# Fitting a nanobody to an Arthrobacter DUF4440 protein

How do you grip a surface where greasy side chains lie beside charges of both signs and stretches of exposed backbone? That is the problem at this site on our target, a DUF4440 domain-containing protein from Arthrobacter. A binder must cover nonpolar patches while compensating polar groups for the water they lose.

Here is the target: MENELVELETAGWHALSTGPEEATAFYSEVLAREPVMMLTNGLRIADRRQVIESMGGPPWSAFEIIDPEESYLGPDVGVLSYKVRADRDGTPYTALLSSVYAKEDGEWKLALHQHTPY

And here is our starting nanobody: QLQLVESGGGLVQAGGSMRLSCAASGSISTNILGWHRQAPGKQRELVAAISNTNSYYDDSVKGRFTISRDNTKNTVYLQMNSLKVEDTAVYYCARLFFQSPYDADYWGQGTQVTVSS

Predicted structure:
Amino acid sequence: MENELVELETAGWHALSTGPEEATAFYSEVLAREPVMMLTNGLRIADRRQVIESMGGPPWSAFEIIDPEESYLGPDVGVLSYKVRADRDGTPYTALLSSVYAKEDGEWKLALHQHTPY
Amino acid sequence: QLQLVESGGGLVQAGGSMRLSCAASGSISTNILGWHRQAPGKQRELVAAISNTNSYYDDSVKGRFTISRDNTKNTVYLQMNSLKVEDTAVYYCARLFFQSPYDADYWGQGTQVTVSS
Repeated sequence: MENELVELETAGWHALSTGPEEATAFYSEVLAREPVMMLTNGLRIADRRQVIESMGGPPWSAFEIIDPEESYLGPDVGVLSYKVRADRDGTPYTALLSSVYAKEDGEWKLALHQHTPY
Repeated sequence: QLQLVESGGGLVQAGGSMRLSCAASGSISTNILGWHRQAPGKQRELVAAISNTNSYYDDSVKGRFTISRDNTKNTVYLQMNSLKVEDTAVYYCARLFFQSPYDADYWGQGTQVTVSS
């Protein structure tokens, strides 16, 4: 289905923009069984509970997903790339985003996520 | 609210060693934790961070500093070896988030580390 990954990613940004409980609830559902997060400081997080907890930070004030592109490597693996322009309490943030989604039990799950700030 | 209290700082000669501790008021088993430092007139910088499986070190401290954690004691440690004058700073323990590269929810009072030549 076209745009399904963009819709999931967008729903994730909405959850991250609502509050810590909403973000952790969303990612408890959407994360793959063995997710990998790549932080901008070089830390890699592969413990699912730690990944969920790490999503529970201060909410974004605003976000805009720009030029999203979906690329499917097969029926069960999709790659989403886009630019984000966001704001948190008056502090601007821009990054290139990559997300890899893989199907688990017929549902798209977030398997890898990485920010490249610019 | 999780509270983090740093201790273990002091005066040490260059080439010496020191161990910092960060005691948390509650469970840290699912937290990503890090040590930041701030020298006078400089911005805070991340020195080391630890997840349940991985650790990160700034290039300036690789091979000299070791971060570790004891989840049963809710404590994070920073072992600092081969200390240099440029390591002089106030050291802070913080909880890190994937979506908040600038903010940690908790910044204690910090602990001063002074390295003399």

Every structure and binding effect we discuss is predicted, and none is measured. Residues are numbered sequentially along each chain, without an antibody scheme.

At each step, a script swaps residues in the best design so far, which we call the template. The swaps fall in the nanobody's binding loops, CDR1, CDR2 and CDR3.

## 1. N31K and S51Q

In CDR1, Asn31 hydrogen-bonds to target Gln50 and Glu53. In CDR2, Ser51 only grazes target Leu43, Arg44 and Gln50. We swap in lysine and glutamine, respectively.

The pair underperforms in silico, so we drop it. Lys31 forms a salt bridge with target Glu53 and Gln51 gains contacts, but binder Asn52 loses its backbone hydrogen bond to target Gln50. Perhaps the longer side chains disturb their neighbors.

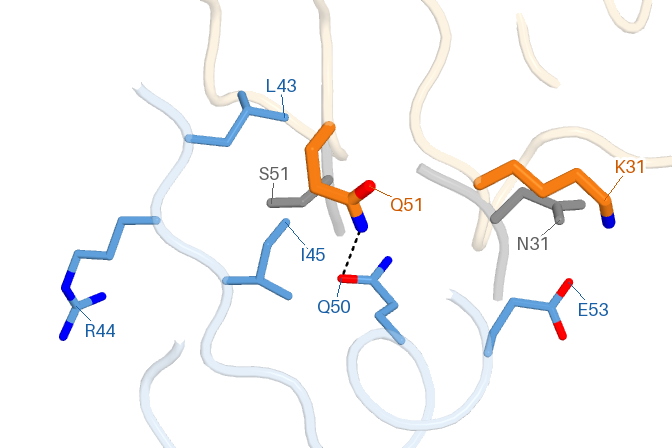
N31K and S51Q near target Leu43, Gln50 and Glu53, with old side chains gray, new ones orange and target residues blue. The close-ups each come from a single predicted structure, whose polar contacts are dashed; the text follows the consensus of the predictions, so the two can differ.

## 2. T30L

Thr30 in CDR1 rests against target Arg49 and Glu53. What happens with leucine?

The swap is predicted to be beneficial and enters the template. Leu30 touches the same partners, and probably covers the hydrocarbon portions of those charged side chains better.

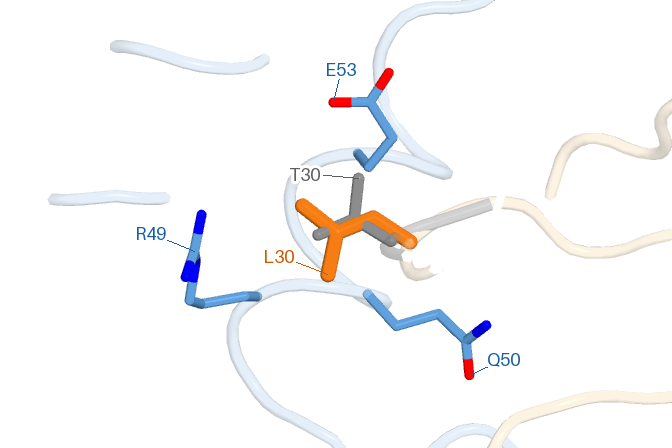
T30L beside target Arg49, Gln50 and Glu53.

## 3. F97Y

Phe97 in CDR3 lies along target Ser54, Gly56, Gly57 and Pro58. Tyrosine adds a hydroxyl to its ring.

This is predicted to be neutral, and the template stands. The contacts are unchanged, suggesting that the shared ring does the work here.

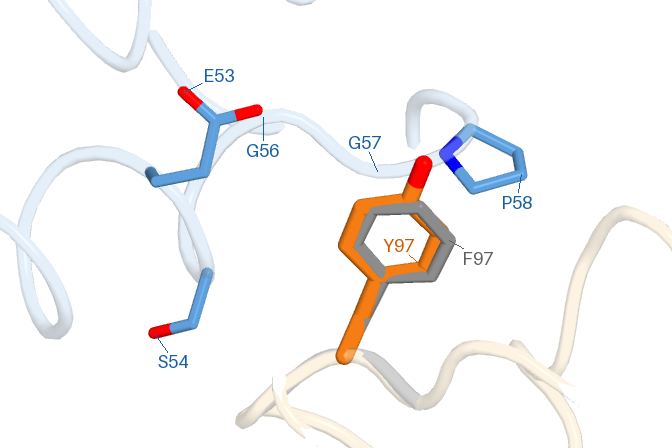
F97Y against target Ser54, Gly56, Gly57 and Pro58.

## 4. N52Q and T53D

In CDR2, Asn52 hydrogen-bonds to target Asp47 and Gln50, while Thr53 touches target Arg44 and bonds to the backbone of Ala46. We lengthen the first and make the second acidic.

The result is level by the score, so neither is kept. Asp53 gains a salt bridge with target Arg44, while Gln52 lacks the hydrogen bond to target Asp47. The effects may cancel.

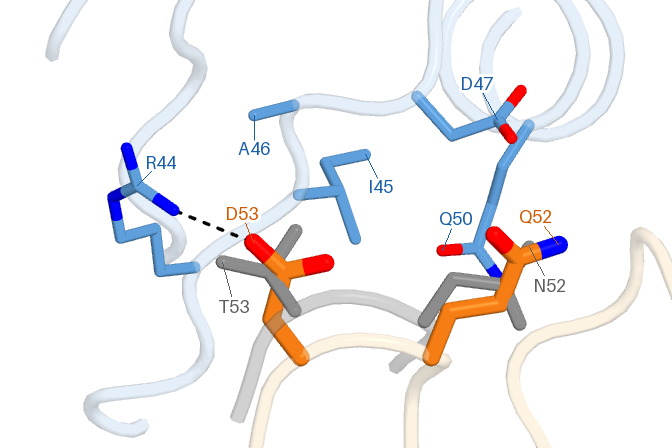
N52Q and T53D near target Arg44, Asp47 and Gln50.

## 5. N31D and F97M

Asn31, whose backbone bonds to target Gln50, becomes aspartate. Phe97, lying over the target's glycine-rich loop, becomes methionine.

The pair is predicted to be deleterious and is discarded. Asp31 puts a negative charge near target Glu53, and Met97 touches only target Gly57. Repulsion, lost packing or both could be responsible.

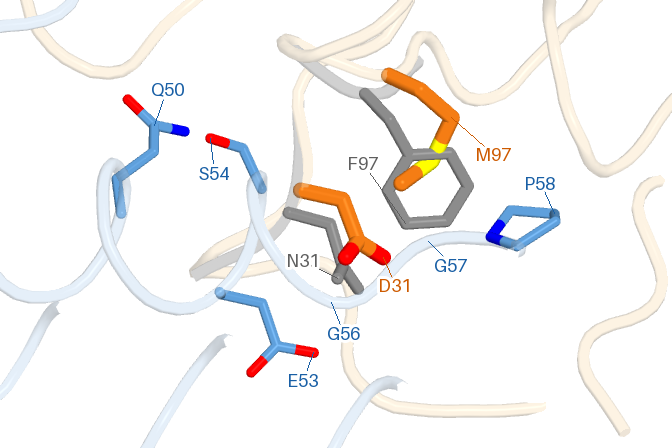
N31D and F97M with target Gln50, Glu53 and Gly57.

## 6. F97Q

Now we swap Phe97 alone, offering that same target loop a glutamine.

The design is inferior by the score, and phenylalanine stays. Gln97 reaches target Ser54 and Gly57 but misses Gly56 and Pro58, and binder Thr53 loses its contacts too. Glycines leave backbone exposed, which a flat ring probably covers better than a flexible chain.

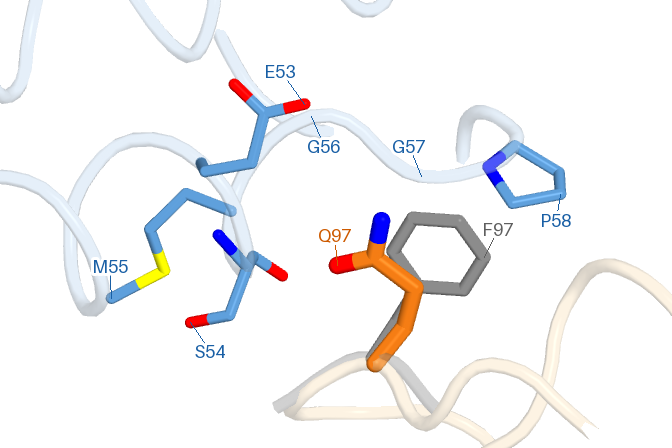
F97Q beside target Ser54, Gly56, Gly57 and Pro58.

## 7. I32D

Ile32 in CDR1 sits against target Ile45, Gln50 and Ser54. We try aspartate.

This underperforms in silico by a wide margin and is rejected. The complex cannot be modelled reliably, so we have no new contacts to read. A likely cause is the cost of burying a charge against target Ile45.

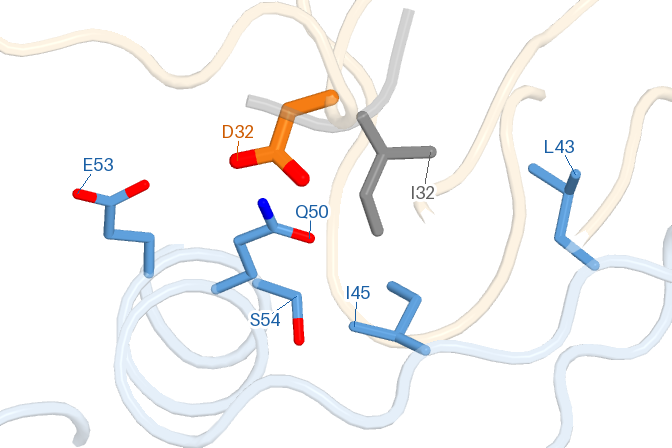
I32D with target Ile45, Gln50 and Ser54.

## 8. N54S

Binder Asn54, in CDR2, touches target Leu43 and Arg44 and hydrogen-bonds to the latter's backbone. We shorten it to serine.

The swap is predicted to be neutral and is not adopted. Serine gives up the packing but preserves the hydrogen bond, which may be the more important interaction.

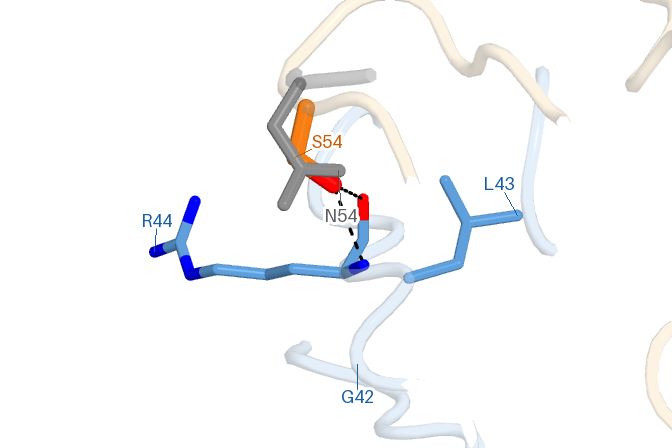
N54S alongside target Gly42, Leu43 and Arg44.

## 9. L96H

Leu96 in CDR3 has no lasting contact with the target. Suppose we make it histidine.

The designs tie in silico, and we keep leucine. His96 does hydrogen-bond to target Asn41, but that bond may merely repay the cost of displacing water.

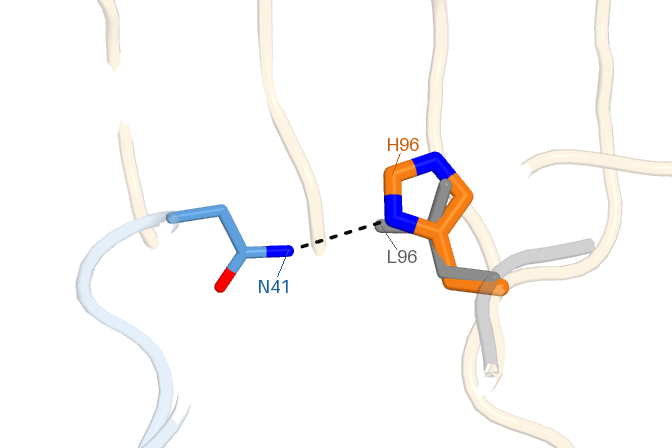
L96H near target Asn41.

## 10. S100N

Further along CDR3, Ser100 hydrogen-bonds to target Arg88. We swap in asparagine.

The variant outperforms the template in silico and replaces it. Asn100 leans against target Arg88 without the hydrogen bond, and binder Tyr102 now meets target Asn41. The gain may come from how the whole loop settles.

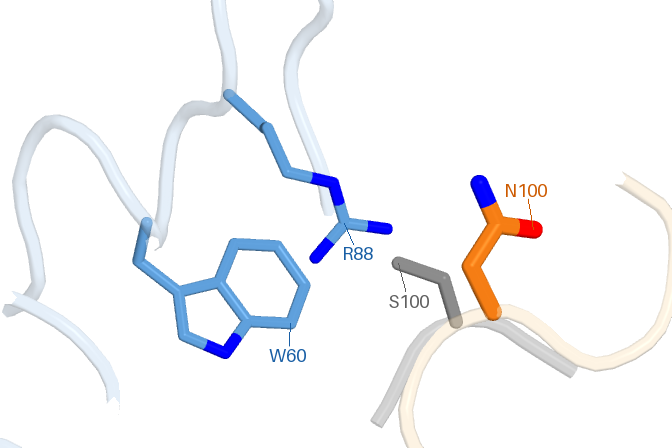
S100N with target Trp60 and Arg88.

## 11. Y102H

Next, Tyr102, the CDR3 residue resting on target Asn41, becomes histidine.

This is predicted to be deleterious, so tyrosine remains. His102 finds no stable partner on the target, possibly because its smaller, more polar ring cannot reproduce tyrosine's packing.

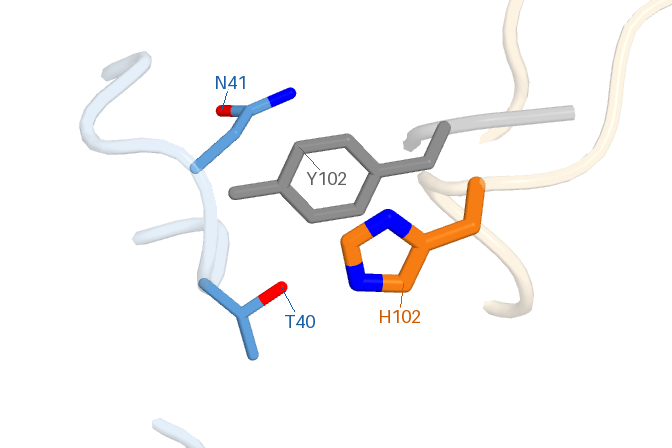
Y102H near target Thr40 and Asn41.

## 12. N54D and F98Y

Binder Asn54, bonded to the backbone of target Gly42 and Arg44, becomes aspartate, and Phe98 in CDR3 becomes tyrosine. That phenylalanine nestles among target Met37, Leu39, Met55, His113 and His115, and pairs backbone to backbone with target Ser54.

Together they are predicted to be neutral, leaving the template unchanged. Tyr98 adds hydrogen bonding to target His113, while Asp54 loses the bond to target Gly42. A gain could be masking a loss, or neither may matter much.

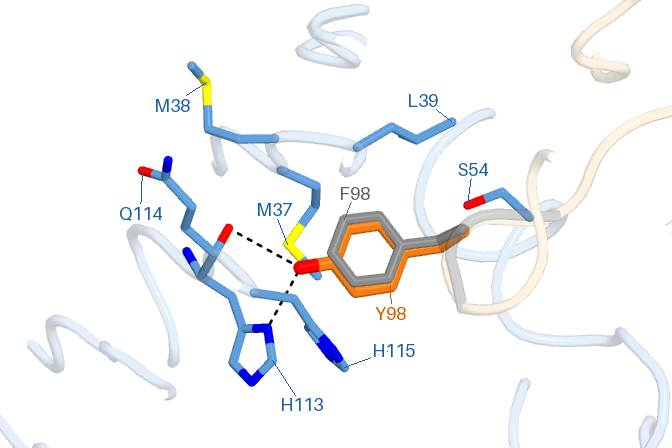
F98Y among target Met37, Leu39, His113 and His115.

## 13. Y102R

We return to Tyr102, still against target Asn41, and try arginine.

It is inferior by the score and is set aside. Like histidine, arginine makes no persistent contact, which suggests that tyrosine's broad, uncharged ring suits this spot.

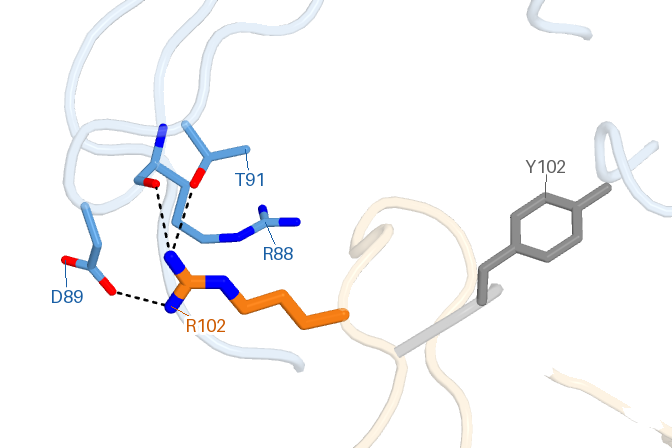
Y102R, with the old binder laid onto the new pose, near target Arg88, Asp89 and Thr91.

## 14. T53D and F97Y

Here two familiar swaps meet. Thr53 contacts target Arg44 and Ala46, and Phe97 covers the target's glycine-rich loop.

The combination is superior by the score and becomes the template. Asp53 forms a salt bridge with target Arg44, keeps the bond to Ala46 and also touches Ile45. Tyr97 retains the ring's contacts, and binder Tyr102 reaches target Thr40. The salt bridge is a tempting explanation, but both swaps appeared in neutral steps on an earlier template, so we cannot credit either alone.

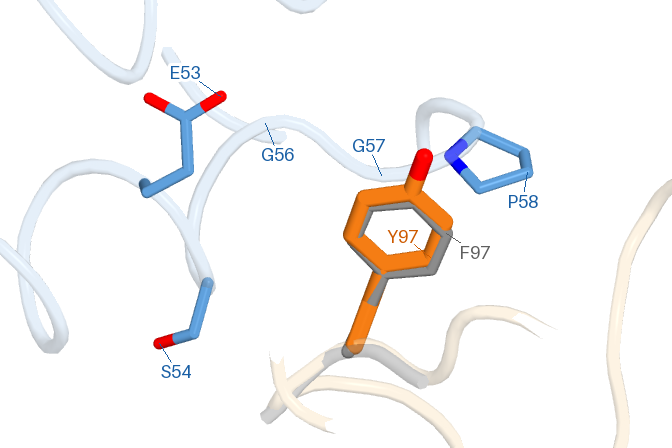
F97Y over target Ser54, Gly56, Gly57 and Pro58.

## 15. S55T

Ser55 in CDR2 just brushes target Leu43. Threonine adds a methyl group.

The swap is predicted to be neutral, and we leave it behind. Thr55 remains at the margin. Binder Arg95 loses its salt bridge with target Glu53 at no evident cost, so that bridge may contribute little.

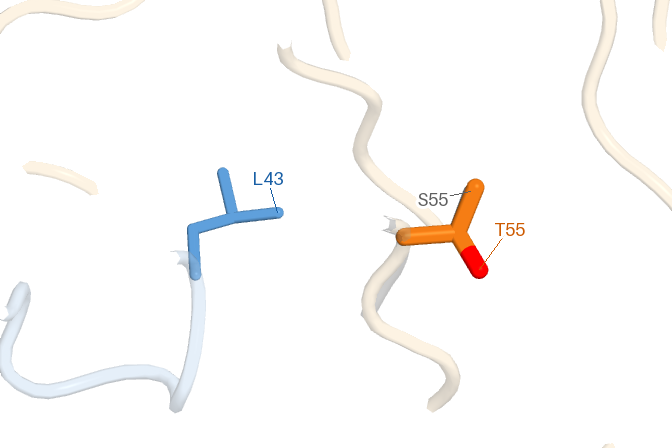
S55T beside target Leu43.

## 16. N54D and Q99E

Binder Asn54 bonds to the backbone of target Gly42 and Arg44. Gln99 in CDR3 touches target Leu16 and Trp60 and hydrogen-bonds to Arg88 and the backbone of Met55. We turn both amides into acids.

The pair underperforms in silico and is dropped. Glu99 shifts toward target His113 and His115, abandoning its old hydrogen bonds and Trp60. Asp54 loses target Gly42, and neighboring Asp53 loses its salt bridge. Carboxylates cannot donate hydrogen bonds as amides do, and adjacent acids may repel, but we cannot separate these effects.

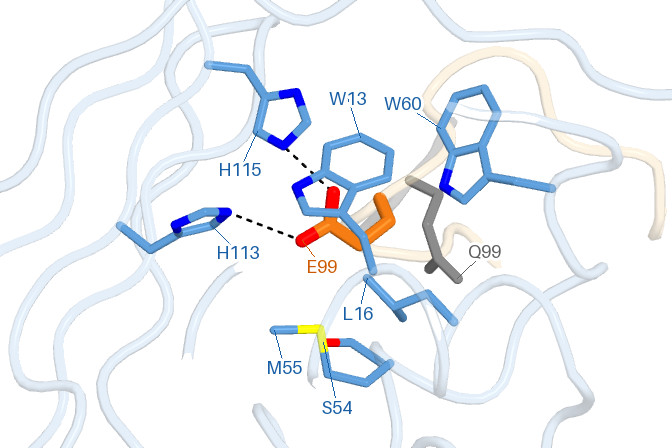
Q99E among target Leu16, Met55, Trp60, His113 and His115.

## What this target wants

The best design comes from step 14. It carries T30L, T53D, F97Y and S100N, has a confidently modelled interface, and far outperforms the starting nanobody in silico.

Its sequence is: QLQLVESGGGLVQAGGSMRLSCAASGSISLNILGWHRQAPGKQRELVAAISNDNSYYDDSVKGRFTISRDNTKNTVYLQMNSLKVEDTAVYYCARLYFQNPYDADYWGQGTQVTVSS

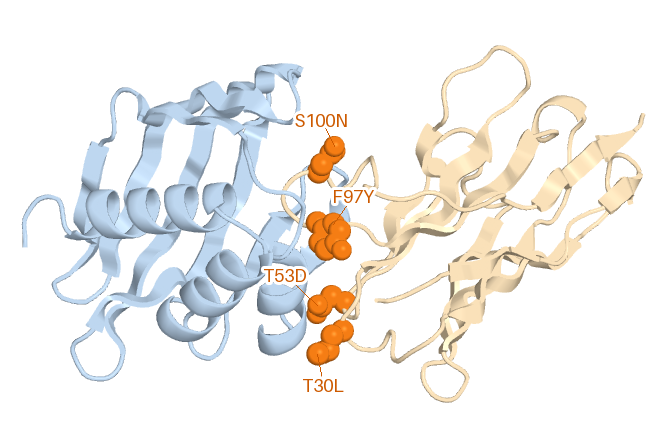
The final complex, with the target pale blue, the binder pale orange and side chains that differ from the start as orange spheres.

In the binder's CDR1, the predictions favor hydrophobic side chains: leucine at 30 against target Arg49 and Glu53, and isoleucine at 32 against target Ile45. In CDR2, they favor compact polar residues at 52 to 54 that hydrogen-bond along the target from Gly42 to Gln50. These include Asp53 facing target Arg44, though its benefit appears only together with Tyr97.

In CDR3, they favor aromatic rings: at 97 over the target's glycines, at 98 among its methionines and histidines, and tyrosine at 102 against target Asn41. The preferred design also has uncharged amides at 99 and 100, by target Trp60 and Arg88.

Above all, the predictions argue against aspartate at binder position 32. They also disfavor glutamine at 97 and histidine or arginine at 102. Charges at 31 and 99 are suspect, although that evidence comes only from paired swaps. And an added hydrogen bond or salt bridge does not guarantee better predicted binding, so always check what the neighbors give up.